# Mutations at the interface of a minibinder with a Kurthia thiamine monophosphate synthase/TENI family protein

The target was a protein of the thiamine monophosphate synthase/TENI family from Kurthia. Its binding site lay mainly along the helical C-terminal segment of the sequence shown and extended onto a nearby loop.

Target sequence: MKIHVLSDGKQTNEQFVKRVMHAETEIDALHFREYERTAKELYQLIDQCLQAGFPLHKMIVHDRLDVAHAHQIQTVQVGYRSLPIPVIRVRFSEFSIIESVHSIEELHKSEADQCMLSPIFHTSCKKDAIPLAADILQTAKRPYIALGGITPHNVHLVKSERIAIRSGFWEAENGCDILKIYREMRENYEEL

Starting design, a 64-residue minibinder: GDDDDDDDSAEALAAFMSFMSSVFYQFKILYELAKDKGISDEEFEKKFARIFARKLKRFLEENQ

Predicted structure:
Amino acid sequence: MKIHVLSDGKQTNEQFVKRVMHAETEIDALHFREYERTAKELYQLIDQCLQAGFPLHKMIVHDRLDVAHAHQIQTVQVGYRSLPIPVIRVRFSEFSIIESVHSIEELHKSEADQCMLSPIFHTSCKKDAIPLAADILQTAKRPYIALGGITPHNVHLVKSERIAIRSGFWEAENGCDILKIYREMRENYEEL
Amino acid sequence: GDDDDDDDSAEALAAFMSFMSSVFYQFKILYELAKDKGISDEEFEKKFARIFARKLKRFLEENQ
Repeated sequence: MKIHVLSDGKQTNEQFVKRVMHAETEIDALHFREYERTAKELYQLIDQCLQAGFPLHKMIVHDRLDVAHAHQIQTVQVGYRSLPIPVIRVRFSEFSIIESVHSIEELHKSEADQCMLSPIFHTSCKKDAIPLAADILQTAKRPYIALGGITPHNVHLVKSERIAIRSGFWEAENGCDILKIYREMRENYEEL
Repeated sequence: GDDDDDDDSAEALAAFMSFMSSVFYQFKILYELAKDKGISDEEFEKKFARIFARKLKRFLEENQ
């Protein structure tokens, strides 16, 4: 299982770098989703992560193609606020593109290289909650990164080999341990 | 090294404490899920013992 971590927009640079470096081996991809930062502020955060030794190839930048380009980050994520994919492919041909999608129809129509499908679970998951559109999710005809409401209690319900986690990582006592737990819970549930 | 022996022991203890915290946390979740599936406590104990043994084996191999 591959684990993507999304930033929460709430960390200082020092807090951010410390947490991701401590968990670096368990992070398969790190998403810089920092819409409230300026280009300069985002550039500086990424630079500090690189200087601390976080691998460039694991980095993904949301929306800010200029910052991704400046750091030679090859993967960007786009959504409703971003340039259209055809424009990016013509003007910024170096990028691998991840698109945010919110339905199976959008997943199948997307021209992106990868898709992040959300929300997999409703706005908040209760222990007894049924995953939203579980029957519909089984009709997916291409891979996706699953995002939204994924916890150690429900990760066993996620069919994708790729998950994305935001608050679960940043709010955990130990970011490295919680990612290991997410990874292990699906395997361990199958043995029940 | 000699002056690193205490640091190595502290790191080993911290790694073991982290491992045990993970085991306890996963036990709580898996026990709740087993109850939801109707698995008896006795059956769950047997299944969790295998899970723990595998996790312990990985831990020992990684931390020698």

The site combined acidic target residues (Asp177, Glu184, Glu187 and Glu191) with largely nonpolar ones (Pro152, Ile181, Met185, Tyr189 and Leu192). Helix 1 of the binder ran along the target from Asp177 to Tyr189, while helix 2 faced the stretch from Glu184 to Leu192. All structures and binding outcomes were computed, not measured. Each mutant was built from, and compared with, the best design at that point, termed the baseline.

## The central interface and its helix 2 flank

The predicted consequence of Q26M+K37E+I51V for complex formation was a large loss. In the baseline, binder Gln26 lay against target Ile181 and Met185 and hydrogen-bonded to Glu184 and Asn188. Binder Lys37 rested on target Tyr189, and binder Ile51 on Asn188 and Glu191. The mutant could not be placed reliably on the target. Methionine cannot reproduce glutamine's hydrogen bonds, glutamate adds negative charge near an acidic surface, and valine is shorter than isoleucine, so any of the mutations may have contributed.

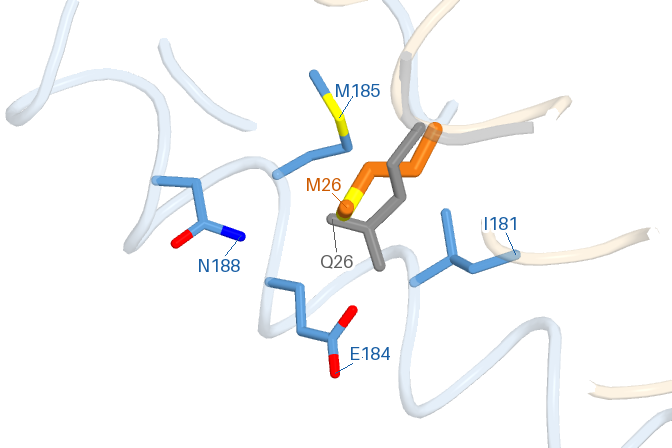
Q26M, with the old binder side chain in gray, the new one in orange, and target Ile181, Glu184, Met185 and Asn188 in blue. These views use one predicted model apiece and draw its polar contacts as dashes; the description keeps to bonds found in a majority of the models.

The binder with R58K was predicted to roughly match the baseline and was not adopted. Arg58, on helix 2, had formed a salt bridge with target Glu187, whereas lysine made no persistent contact. Packing of binder Ser22 against target Ile181, and of binder Arg54 against Glu187, also disappeared. These contacts were apparently dispensable, at least while position 58 kept a long, positively charged side chain.

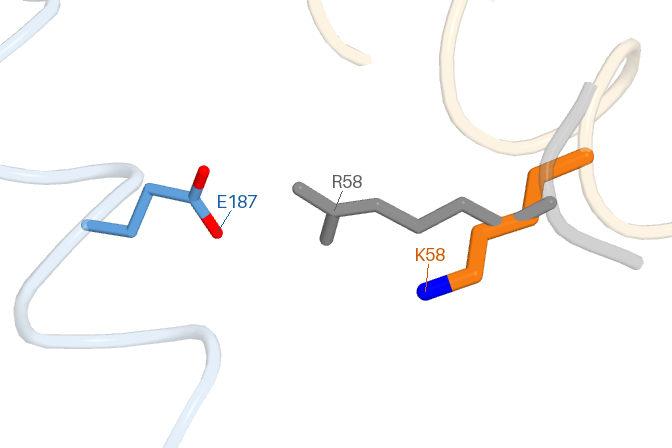
R58K in the binder, shown with target Glu187.

I51F was expected to make the binder more potent at binding the target, and this mutant became the baseline. Phenylalanine kept the contacts that isoleucine had made from helix 2 with target Asn188 and Glu191 and also reached Leu192, although binder Leu30 lost touch with that leucine. The larger ring probably covered this end of the target more fully.

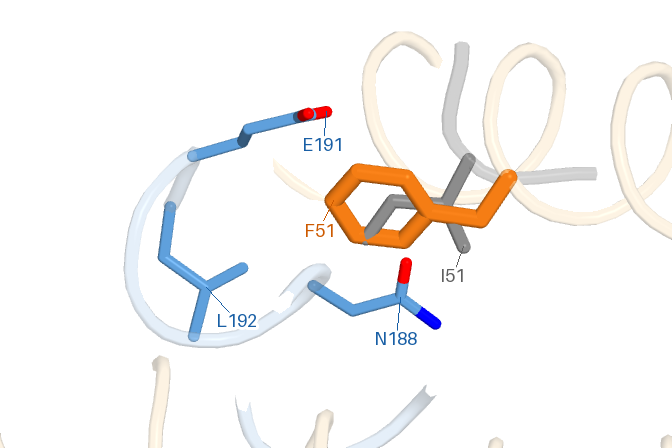
I51F beside target Asn188, Glu191 and Leu192.

For R58G, the computed effect on complex formation was a loss. Like lysine, glycine gave up the salt bridge to target Glu187 and the packing of binder Ser22 and Arg54. This time, however, the salt bridge from Arg54 to Glu187 broke as well. Glycine carries no charge and tends to destabilize helices, and either property could explain why it fared worse than lysine.

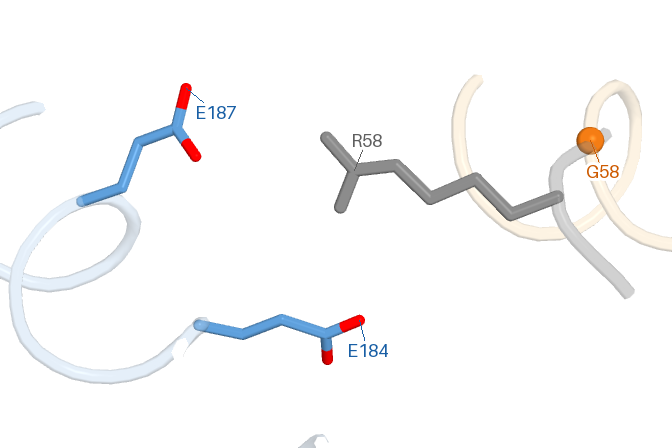
R58G with target Glu184 and Glu187.

The binder with Q26R was predicted to underperform the baseline by a wide margin. Arginine stayed against target Ile181 and Met185 and formed salt bridges with Asp177 and Glu184, but glutamine's hydrogen bonds to Glu184 and Asn188 were gone. Along helix 1, Ser18, Ser22 and Tyr25 lost their respective contacts with target Asp177, Ile181 and Pro152, while binder Lys37 gained a hydrogen bond to the Tyr189 backbone. The longer side chain may have shifted the helix at a cost that charge pairing could not repay.

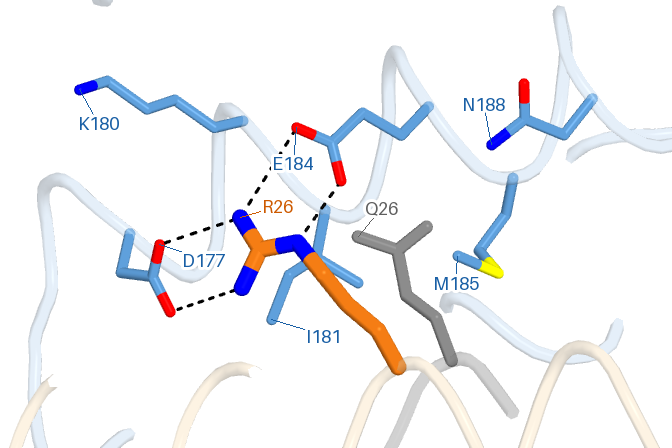
Q26R among target Asp177, Lys180, Ile181, Glu184, Met185 and Asn188.

F51L rendered the modelled binder less potent at binding than the baseline. Leucine touched only target Glu191, giving up Asn188 and Leu192, and binder Ser22, Lys37 and Arg54 also lost packing contacts. Since both leucine and isoleucine fell short of phenylalanine, position 51 appeared to benefit from the ring's size or shape as well as its hydrophobicity.

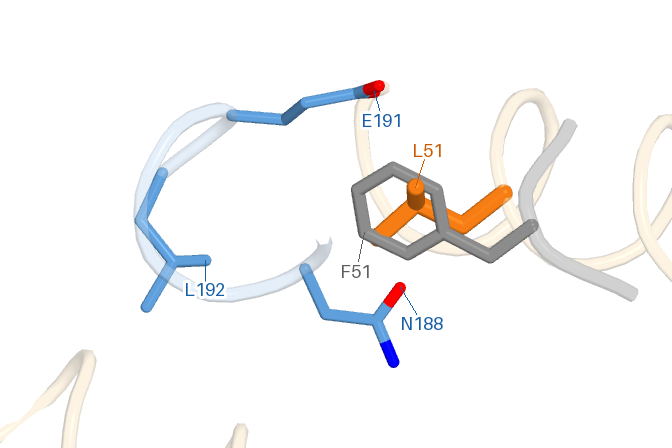
F51L next to target Asn188, Glu191 and Leu192.

## The periphery and the region around target Tyr189 and Leu192

F59H brought a predicted gain in complex formation and was carried forward. Neither phenylalanine nor histidine at this helix 2 position made a lasting contact with the target, so the interface contacts did not explain the gain.

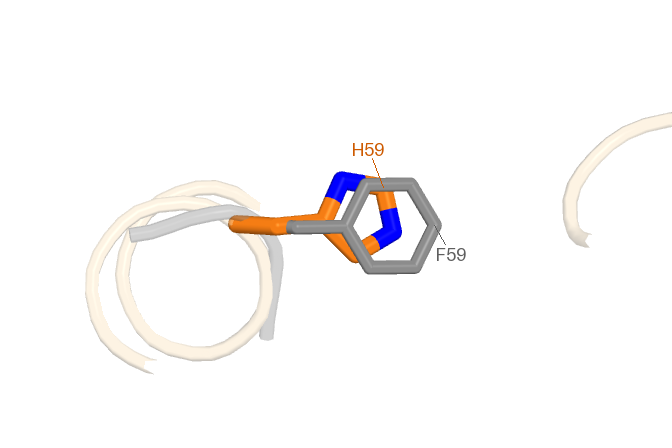
F59H in the binder, with no target residue near enough to be drawn.

The binder with V23A+K28P+L33Q was predicted to outbind the baseline and replaced it. On helix 1, Leu33 had rested against target His156 and Tyr189. Glutamine kept the Tyr189 contact and hydrogen-bonded to His156, and binder Ala34 newly met target Leu192. Positions 23 and 28 had no stable target partner before or after, though proline could have altered the shape of the helix. An amide plausibly suited the polar histidine, but no mutation was tested alone, so the gain belonged to the set.

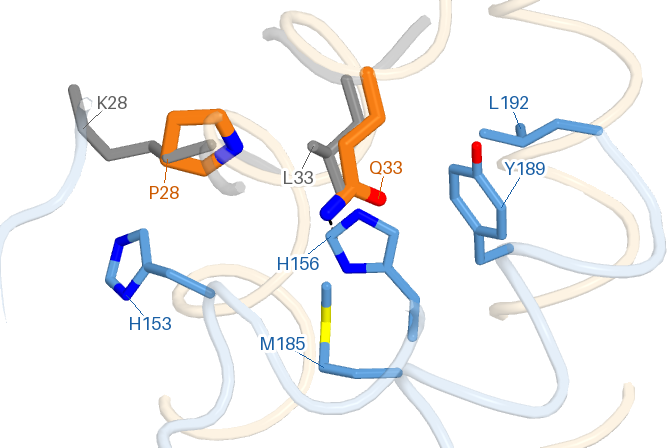
L33Q and K28P with target His153, His156, Met185, Tyr189 and Leu192.

F44V was expected to leave the binder less potent than this new baseline. Phe44, early in helix 2, had lain against target Leu192, which the smaller valine did not reach. Binder Gln26 also lost its hydrogen bond to target Asn188, while binder Gln33 gained packing against His156. The result suggested that enclosing Leu192 called for a bulky side chain here.

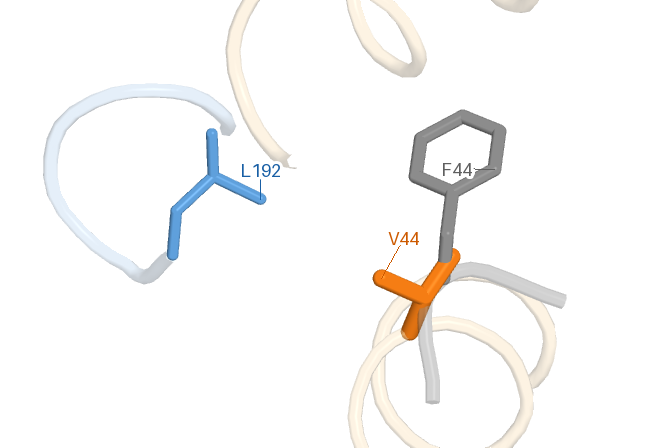
F44V alongside target Leu192.

## The acidic face and the helix 1 contacts

The modelled consequence of R54Y for complex formation was a large loss. From helix 2, Arg54 had formed salt bridges with target Glu187 and Glu191 and a hydrogen bond to Asn188. The uncharged tyrosine held none of these, and binder Arg58 lost its bridge to Glu187. Binder Glu62 lost both a salt bridge with target Lys180 and an unfavorable approach to target Glu26. Arg54 thus appeared to anchor this part of the helix.

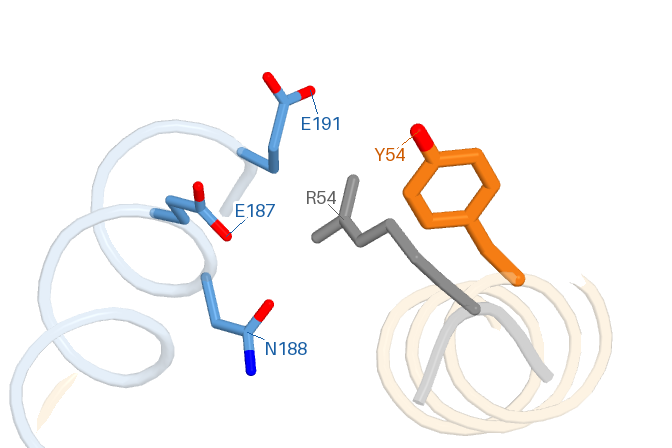
R54Y with target Glu187, Asn188 and Glu191.

The binder with A34P was predicted to fall far short of the baseline. Ala34 had touched target Leu192, and the mutant yielded no dependable bound structure. Proline lacks the backbone amide hydrogen needed for helical hydrogen bonding and may have distorted helix 1 where it met the target. The proline accepted earlier at position 28, by contrast, lay outside the contact surface.

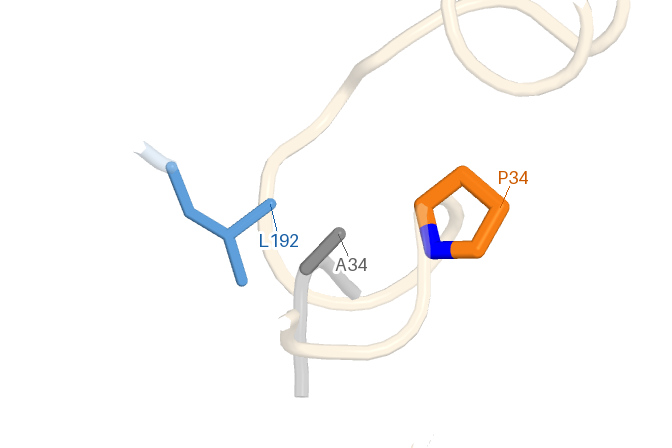
A34P overlaid on the earlier design's pose, with target Leu192.

Y25H+I29M+R58H made the binder far less potent in the prediction, and its position on the target was uncertain. In the baseline, binder Tyr25 had covered target Pro152 and Ile181, binder Ile29 had met His153 and Met185, and binder Arg58 had paired with Glu187. A smaller, more polar ring, a more flexible side chain and a reduced positive charge could each have been harmful, but their effects could not be separated.

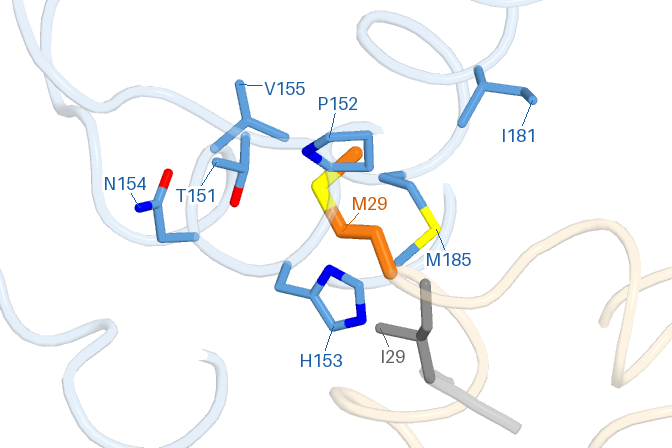
I29M overlaid on the earlier design's pose, with target residues including Pro152, His153, Ile181 and Met185.

For K55L, the computed result was a large loss in complex formation. Lys55, on helix 2, had lain along target Glu184 and formed a salt bridge with it. No reliable binding arrangement emerged with leucine. Because leucine is well suited to helices but cannot pair with a carboxylate, the missing charge was a likely cause.

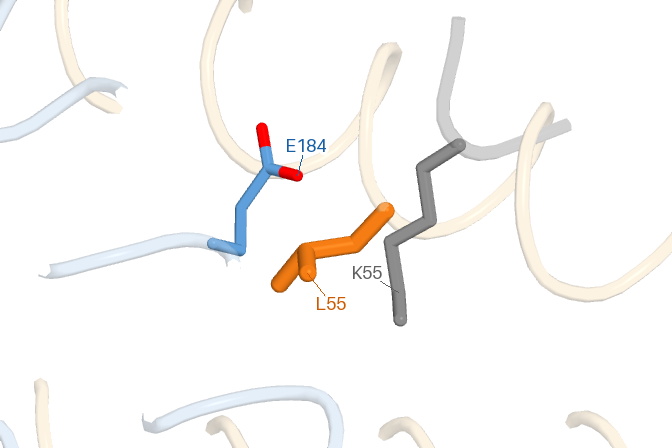
K55L beside target Glu184.

The binder with R54Q was expected to underperform the baseline severely. Glutamine only grazed target Glu191, in place of arginine's network with Glu187, Asn188 and Glu191. Binder Arg58 gained a salt bridge with target Glu184, which did not compensate. Together with R54Y, this suggested that hydrogen-bonding ability was insufficient without arginine's charge and reach.

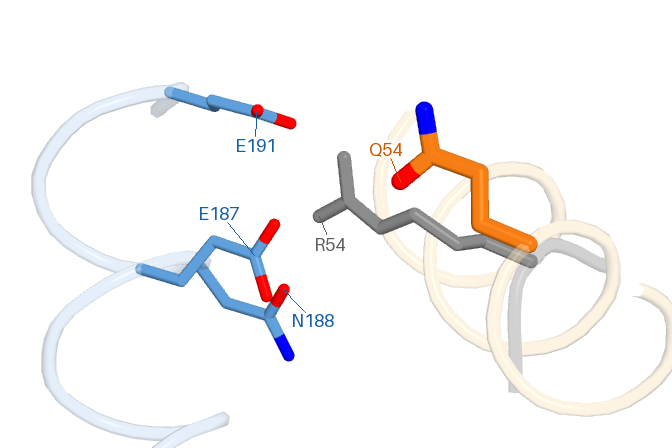
R54Q near target Glu187, Asn188 and Glu191.

Q33I+K37R+R54F was predicted to render the binder much less potent, and no trustworthy complex was obtained. Isoleucine could not supply the hydrogen bond from binder Gln33 to target His156. Arginine kept the charge of binder Lys37 but changed the group that had rested on target Tyr189 and Leu192. Phenylalanine removed the charge at position 54, which might have sufficed given the single mutants there, although its share was not isolated.

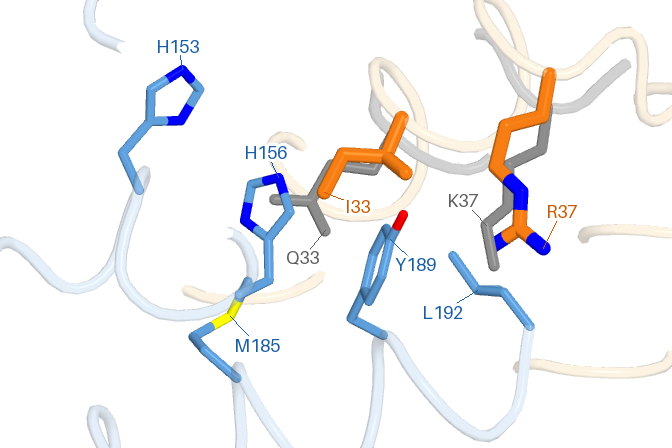
Q33I and K37R with target His153, His156, Met185, Tyr189 and Leu192.

Q33M+R54E+R58H led to a large predicted loss in complex formation, with no well-defined bound structure. Methionine lacked the amide that had bonded to target His156. On helix 2, the arginines that had served target Glu187 and Glu191 gave way to a glutamate and a mostly neutral histidine. Attraction may therefore have turned to repulsion, though no single mutation could be held responsible.

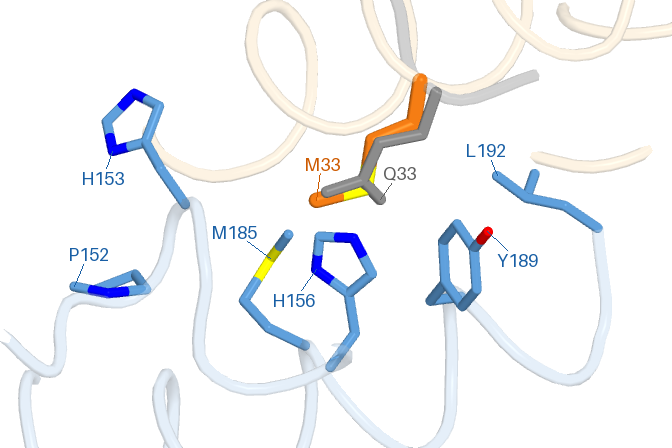
Q33M among target Pro152, His153, His156, Met185, Tyr189 and Leu192.

The binder with K55Q was computed to bind far less well than the baseline and could not be positioned with confidence. Glutamine is polar but cannot replace the salt bridge from binder Lys55 to target Glu184. Since both a polar and a nonpolar neutral residue fared badly, positive charge seemed to be the important property at position 55.

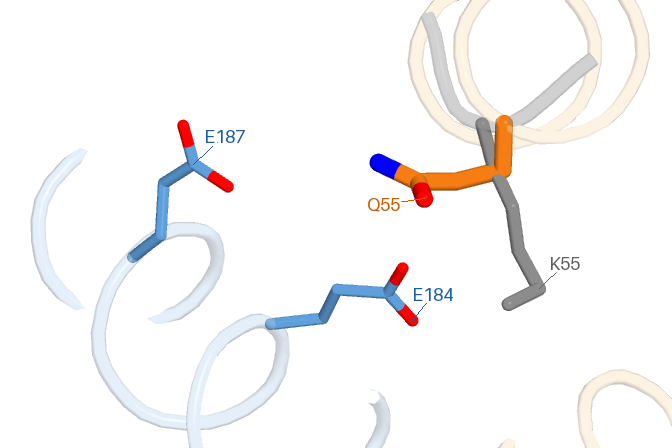
K55Q overlaid on the earlier design's pose, with target Glu184 and Glu187.

R50I was expected to leave the binder about as potent as the baseline and was not retained. Arg50, on helix 2, had formed a salt bridge with target Glu191, whereas isoleucine found no consistent partner. That bridge may have been redundant, since binder Arg54 engaged the same glutamate.

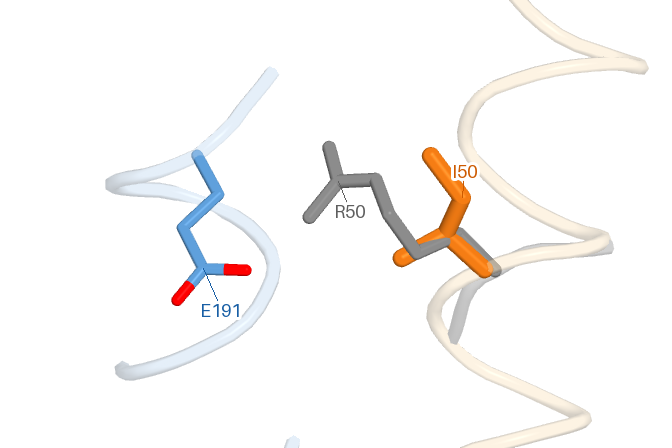
R50I next to target Glu191.

## The interface as a whole

The best design carried V23A+K28P+L33Q+I51F+F59H. It was predicted to bind far better than the starting design, and its interface was modelled with confidence.

Final sequence: GDDDDDDDSAEALAAFMSFMSSAFYQFPILYEQAKDKGISDEEFEKKFARFFARKLKRHLEENQ

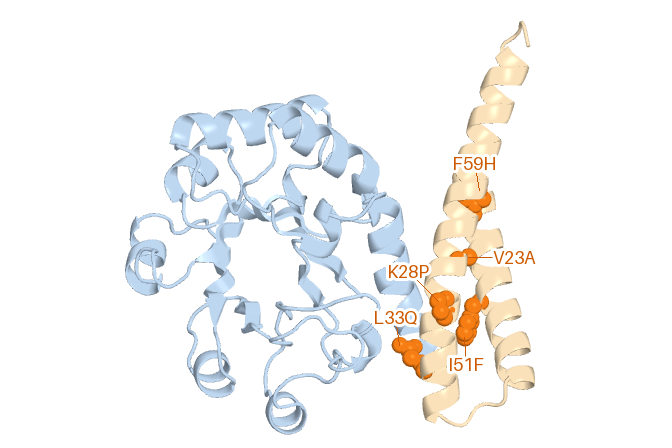
The whole final complex, with the target in pale blue, the binder in pale orange and the side chains that differ from the start as orange spheres.

On helix 2, the predictions favored positive residues placed directly against the target's glutamates, above all Arg54 for Glu187 and Glu191 and Lys55 for Glu184. Position 58 accepted lysine but not glycine, and the charge at position 50 was expendable. Phenylalanines at binder positions 44 and 51 were preferred to smaller aliphatic residues around target Leu192.

On helix 1, the predictions favored glutamine at position 26, hydrogen-bonded to target Glu184 and Asn188. Binder Tyr25, Ile29 and Leu30 covered the nonpolar patch of Pro152, Ile181 and Met185, although none was tested alone. Binder Gln33, facing target His156, was favored only as part of a combination, and binder His59 helped for reasons the contacts did not reveal.

The changes to avoid, by these predictions, were removing the charge at binder position 54 or 55, shrinking the side chain at 44 or 51, and placing proline at 34 or glycine at 58. Arginine at 26 was also strongly disfavored despite its new salt bridges, which suggested that even this acidic site rewarded positive charge only where the side chain fitted.